The target is odorant-binding protein 13 from Ditrysia.

Target sequence: MCWKQFLFIVFICGSHALSRQQLRKTGNIMKKSCMGKIKDVTEEQVAAATIGQFIEDKNVMCYLACIYQLSGLVKNGKFSYDAAIKQVDIMYPPDMKEAFKQSVTNCKGIADKYKDLCEVAFYITRCIYEDNPSNFVV

Starting nanobody, numbered sequentially along the chain: DVQLVESGGGLVQPGGSLRLSCAASESTISRYVMAWYRQGPGEQRELVAVISYDGLTAYADSVKGRFTISRDNAKNMVYLLMSNLRPEDTAVYYCNRFFFGPWGQGTQVTVSS

A model of the two together, with the target as the first chain:
């Protein structure tokens, strides 16, 4: 059974995948590291983002940017559409790939509207959720 | 596809240091977030450290401050410098692309007096 992703965290399925427990532990390490780097972000704010409640707070935005950097979605300080599409192709099961890639494609123009990576990460994540909330299915 | 070979493990006393190396068969690791994992006796494999393209790192709490992940994209290498080693660090250590299997053979680290 495949593990579905919240907050744009990589979804892994099949014999090449980490177990659900390993994925949960990995996500917690990334969360703790990024909360340590963005010291004023709160557990409540992070938890809200995981269920599609995007509080417009700079600390939440920069927390998401940190997650994007660790996930390989940022190259030379900028969101990479090509990296995001490649990561979906590698990590997502076939029945979810095309919908998720379509949402990334629909939202990629947001990267051109903001200079601040924190805002880019936040508004892209919100756009992907609003485009298809099933990308974040619990 | 990318083949990854871990090396540098061995027997070391508590408080000692080791440097693990991860060699890729292709010059493409610059395109991936890279990670070290470990599996201790009777335990599940766990993430130890991760390093992004541009060098942003994250560490498991159990190794933070003692281990350092680094990469040399020109040499297609990833490293794990392990300092102040403890018996609980005893494990087989694996290098891989972040979130990706399959797994290699790994390199055994044994911390014992």
């Amino acid at each position: 059974m495949c593990w579905k992703q919240f907050l744009f965290i990589v979804f892994i399925c099949g014999s090449h995948a980490l177990s659900r427990q390993q994925l949960r532990k990995t996500g917690n390490i990334m969360k703790k590291s990024c909360m340590g780097k963005i010291k004023d972000v709160t557990e409540e704010q992070v938890a809200a983002a995981t269920i599609g409640q995007f509080i417009e707070d700079k600390n939440v935005m920069c927390y998401l940017a940190c997650i994007y950097q660790l996930s390989g979605l940022v190259k030379n300080g900028k969101f990479s559409y090509d990296a995001a599409i490649k990561q979906v192709d590698i990590m997502y099961p076939p029945d979810m790939k095309e919908a998720f890639k379509q949402s990334v494609t629909n939202c990629k123009g947001i990267a051109d509207k903001y200079k601040d990576l924190c805002e880019v990460a936040f508004y892209i994540t919100r756009c992907i959720y609003e485009d298809n909330p099933s990308n974040f299915v619990v | 596809d990318v083949q990854l070979v871990e090396s540098g493990g061995g027997l070391v006393q508590p408080g000692g240091s080791l440097r693990l190396s991860c060699a890729a068969s292709e010059s493409t690791i610059s395109r991936y977030v890279m990670a070290w994992y470990r599996q201790g006796p009777g335990e599940q494999r766990e993430l130890v450290a991760v390093i992004s393209y541009d060098g942003l790192t994250a560490y498991a709490d159990s190794v933070k401050g003692r281990f350092t992940i680094s990469r040399d994209n020109a040499k297609n290498m990833v490293y794990l410098l392990m300092s102040n080693l403890r018996p609980e660090d005893t494990a087989v250590y694996y290098c891989n692309r972040f979130f990706f299997g399959p797994w290699g053979q790994g390199t055994q680290v044994t911390v014992s007096s």

All structures and binding outcomes described here are computed predictions, not measurements.

The first design edits the starting nanobody, the initial template, with Y32F, Y53R and Y59G, and predicted binding is about unchanged. In CDR2, R53 keeps the tyrosine's hydrogen bond to the backbone of target G72 and adds one to that of V74. Positions 32 and 59 make little contact before or after. The edits are not kept.

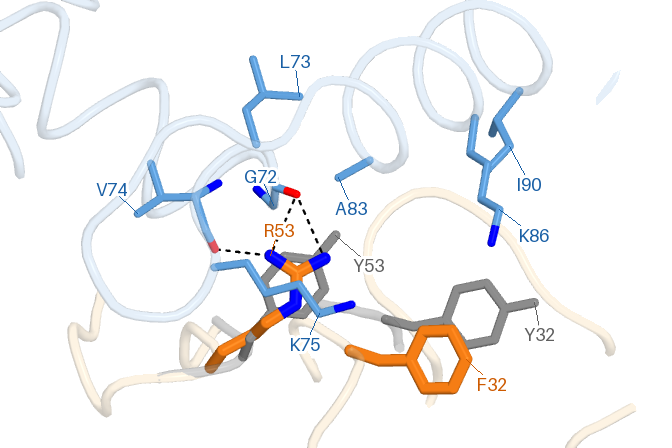
Y53R and Y32F near target G72, V74 and K86, with old side chains in gray, new ones in orange and target residues in blue. Dashes in these pictures mark polar contacts in a single prediction; only those that persist from model to model count as bonds in the text.

Y53F alone also leaves predicted binding about the same. Phenylalanine loses the hydrogen bond to target G72 but rests against G72, V74 and K75, suggesting that the hydroxyl is dispensable. The template stands.

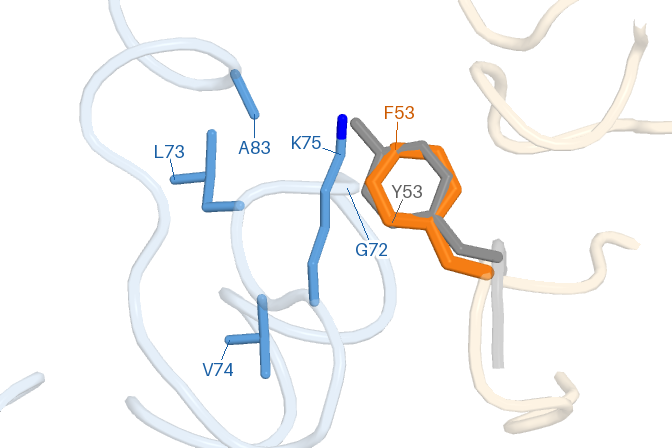
Y53F beside target G72, V74 and K75.

Combining Y53S, F99Y and G101H has no clear effect on predicted stability, and the template is retained. Binder S53 loses steady contact, and H101 only grazes target S15. In CDR3, Y99 trades hydrophobic contacts with target V10, I12 and M91 for a hydrogen bond to T26. Binder F98 now reaches target M91, so gains and losses may offset each other.

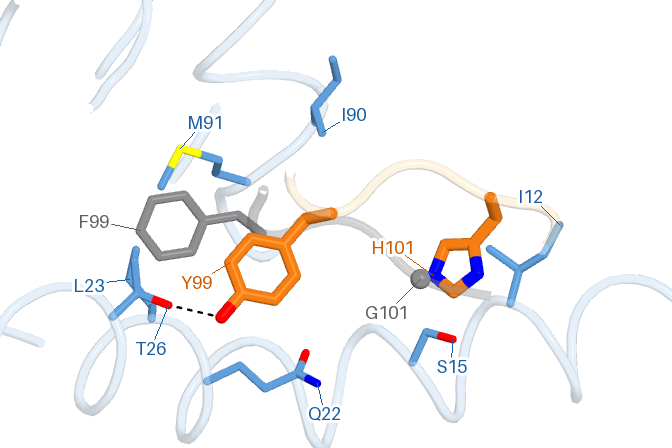
F99Y and G101H with target S15, T26 and M91.

V50Y with D54L is predicted to destabilize the complex severely and is discarded. The original CDR2 residues lightly touch target L70 and Q69, respectively, whereas the edited nanobody has no reliably placed structure on the target. Crowding by tyrosine is plausible, but the edits cannot be separated.

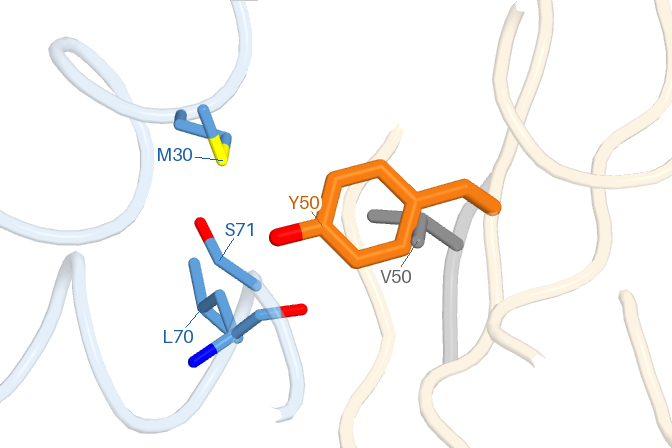
V50Y near target M30, L70 and S71.

The L56Y design is predicted to bind more weakly and is set aside. Leucine in this CDR2 position lies against target K37, Q69 and L70. Tyrosine hydrogen-bonds to Q69 but leaves the other two, so the polar gain apparently fails to replace leucine's nonpolar fit.

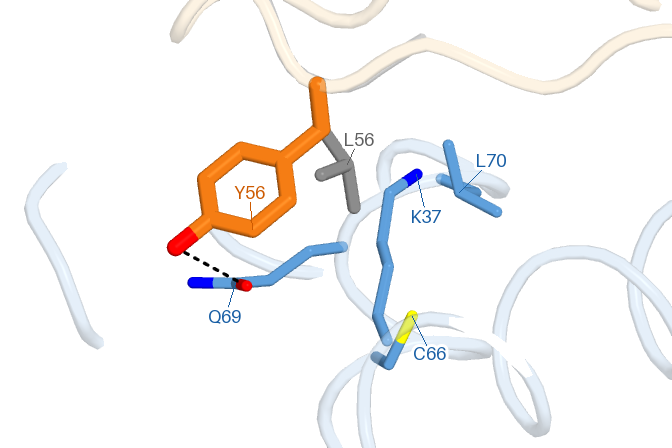
L56Y among target K37, Q69 and L70.

With L56R, F99Y and P102I, the nanobody is predicted to bind far more weakly, and the template stays. R56 retains contact only with target Q69, and neighboring binder T57 loses its backbone hydrogen bond to target K37. Y99 hydrogen-bonds to target S71 and Q87, while I102 makes no steady contact. Disruption around position 56 is a reasonable suspect, since F99Y also appeared in a neutral design.

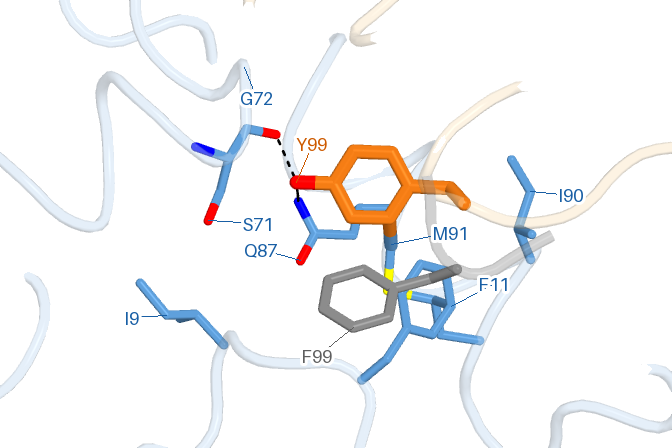
F99Y near target S71, Q87 and M91.

V50L and F100Y together are predicted to stabilize the complex. Leucine extends farther than valine, turning a glancing contact with target L70 into hydrophobic packing, and binder A60 gains contact with target I29. In CDR3, Y100 loses the phenylalanine's steady contact with target I90. The contacts point toward L50, although neither edit is tested alone. This design becomes the template.

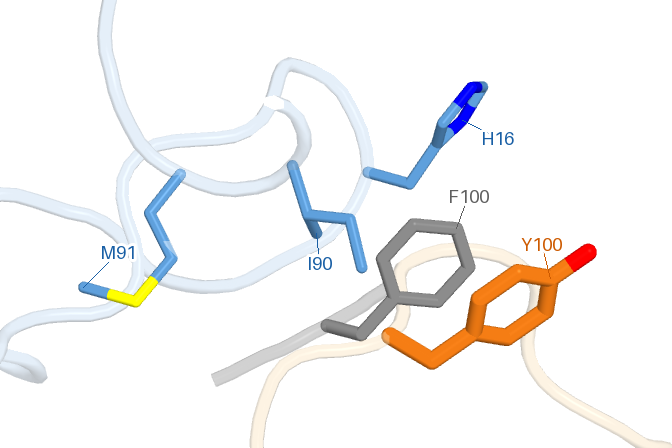
F100Y near target H16, I90 and M91.

The design carrying Y53R, L56Y and F99E is predicted to bind much more weakly and is dropped. R53 hydrogen-bonds to the target backbone but brings positive charge close to K75. Y56 loses target L70, as it did alone, and E99 loses Q87 while leaving a carboxylate against nonpolar M91. Each could contribute.

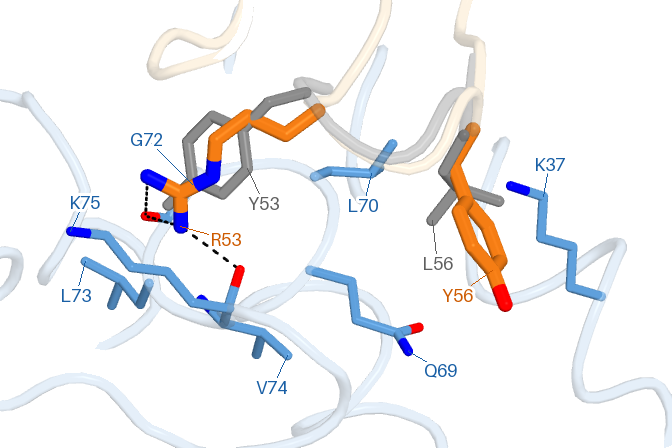
Y53R and L56Y with target K37, Q69, L70, G72 and K75.

Y53F, F98M and G101S leave predicted stability essentially level and are not adopted. F53 again keeps its packing without the hydrogen bond, and S101 has no steady contact. In CDR3, M98 keeps target M30 and exchanges T26 for S71, suggesting that this position does not need a ring.

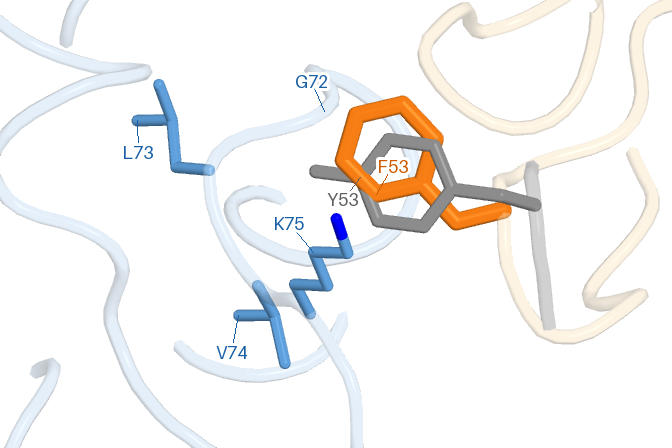
Y53F against target G72, V74 and K75.

L50F, Y53K and F98Y are predicted to destabilize the complex sharply, so the template holds. F50 adds target M30 to its L70 contact, and Y98 retains T26 and M30. K53 still hydrogen-bonds to target G72 but loses V74 and K75. These contacts do not readily explain so large a decline, though two rings may crowd target M30.

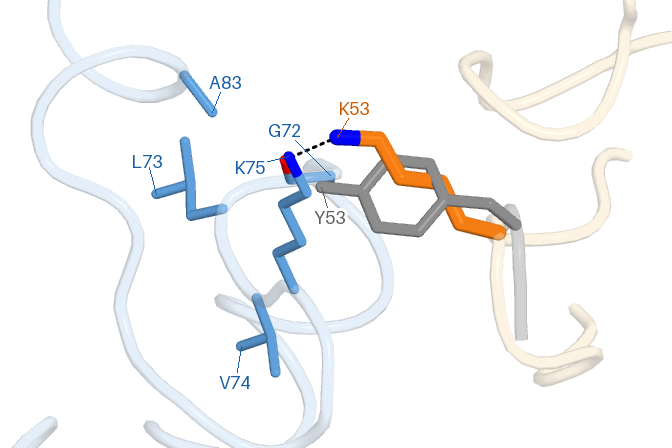
Y53K near target G72, V74 and K75.

With the single edit F98L, the nanobody is predicted to bind more tightly. Phenylalanine sat against target T26 and M30, whereas leucine only brushes these and L70, and binder L50 gains contact with M30. The smaller side chain may let its neighbor settle into this hydrophobic patch. The edit joins the template.

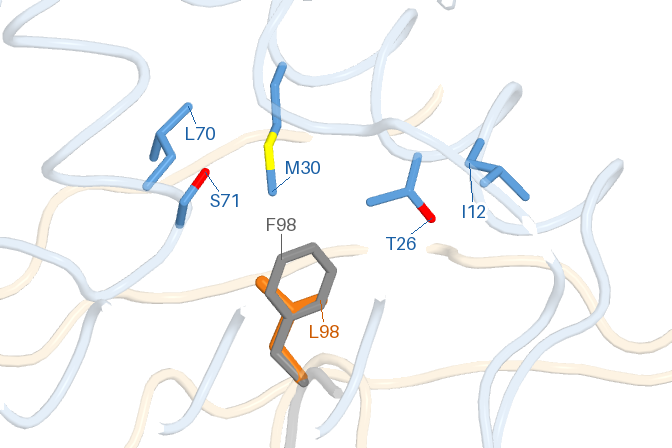
F98L near target T26, M30 and L70.

R31D, in CDR1, makes little difference to predicted binding. Aspartate replaces arginine's marginal contact with target K75 by a salt bridge, and binder Y32 gains a hydrogen bond to target K86. Competition from water may limit the value of such polar contacts. The template is unchanged.

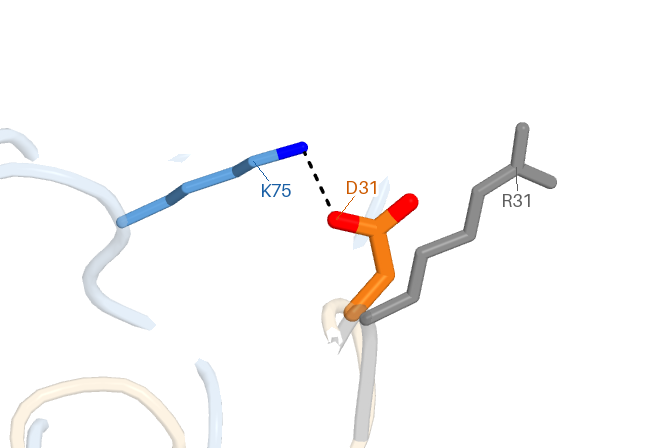
R31D beside target K75.

When R31D is combined with V33S and Y53S, the edits are predicted to stabilize the complex. D31 again forms the salt bridge to target K75. Where valine only skimmed the surface, binder S33 hydrogen-bonds to the backbone of target Q69, L70 and G72. S53 gives up the tyrosine's contacts apart from a light touch on target V74, while binder L98 and F99 gain S71. Since R31D alone was neutral, the gain probably involves one or both serines, which may allow a closer approach. All three edits enter the template.

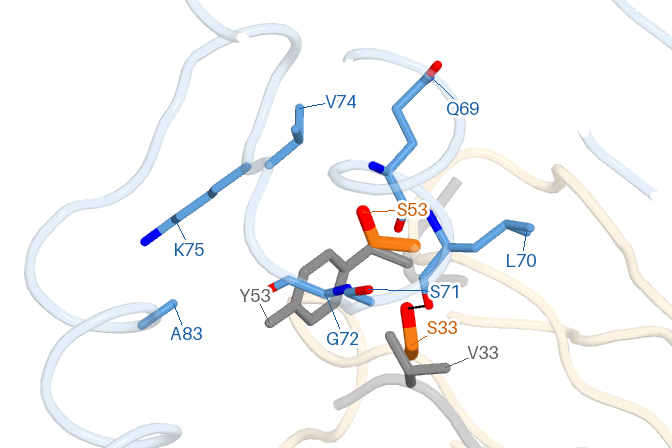
V33S and Y53S along target Q69, L70, S71, G72 and V74.

A58K with Y100L is predicted to bind far more weakly and is not kept. In the template, binder A58 contacts target L70, and Y100 now rests on target I90. The edited complex cannot be modelled with confidence, so the cause is unresolved. A long, charged lysine may fit poorly against L70, and leucine may not substitute for the ring.

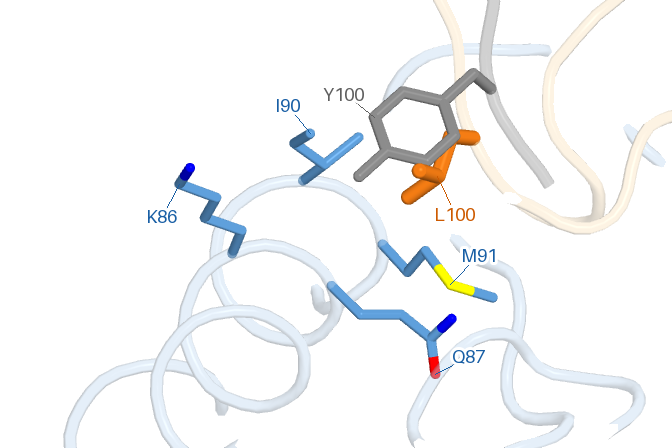
Y100L near target Q87, I90 and M91.

Y32P, S33E and G101D together are predicted to destabilize the complex strongly, and the template is retained. Binder E33 touches target G72 but loses the serine's hydrogen bonds, plausibly because a carboxylate cannot donate to backbone carbonyls. P32 loses a faint contact with target K86 and may distort CDR1, while D101 merely grazes target S15. Binder L98 and F99 also lose target S71.

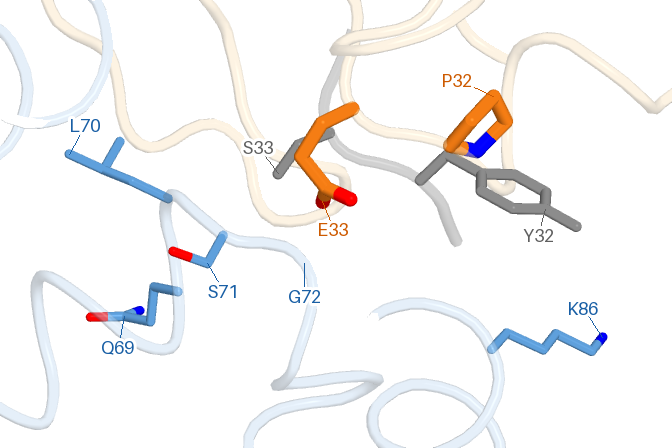
S33E and Y32P near target Q69, L70, G72 and K86.

The best design carries R31D, V33S, V50L, Y53S, F98L and F100Y. It has a confidently modelled interface and is predicted to bind far more tightly than the starting nanobody.

Final sequence: DVQLVESGGGLVQPGGSLRLSCAASESTISDYSMAWYRQGPGEQRELVALISSDGLTAYADSVKGRFTISRDNAKNMVYLLMSNLRPEDTAVYYCNRLFYGPWGQGTQVTVSS

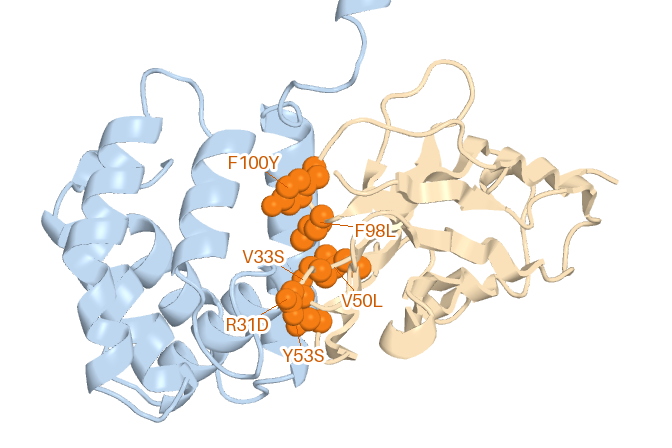
The final complex, with the target in pale blue, the binder in pale orange and side chains that differ from the start as orange spheres.

For this target, the predictions favor moderately sized hydrophobic side chains around M30, L70 and S71: leucine at binder positions 50, 56 and 98, with alanine retained at 58. Aromatic residues remain at binder 99, against target L23, T26, S71, Q87 and M91, and at 100, against I90. The favored polar arrangement pairs a small hydrogen-bond donor at binder 33 with the target backbone at Q69, L70 and G72. Position 53 can be small, and binder D31 complements target K75, though it brings no clear gain alone. Supporting contacts join binder R45 to target Q22, L47 to T26 and I29, D54 to Q69, T57 to S33 and K37, and D61 to K32.

The predictions most directly disfavor tyrosine at binder 56. Rings at 50 and charged residues at 33, 56, 58 or 99 also warrant caution, although each appears only alongside other edits. Overall, the predictions favor a close fit over added bulk or extra hydrogen bonds that cost hydrophobic contact.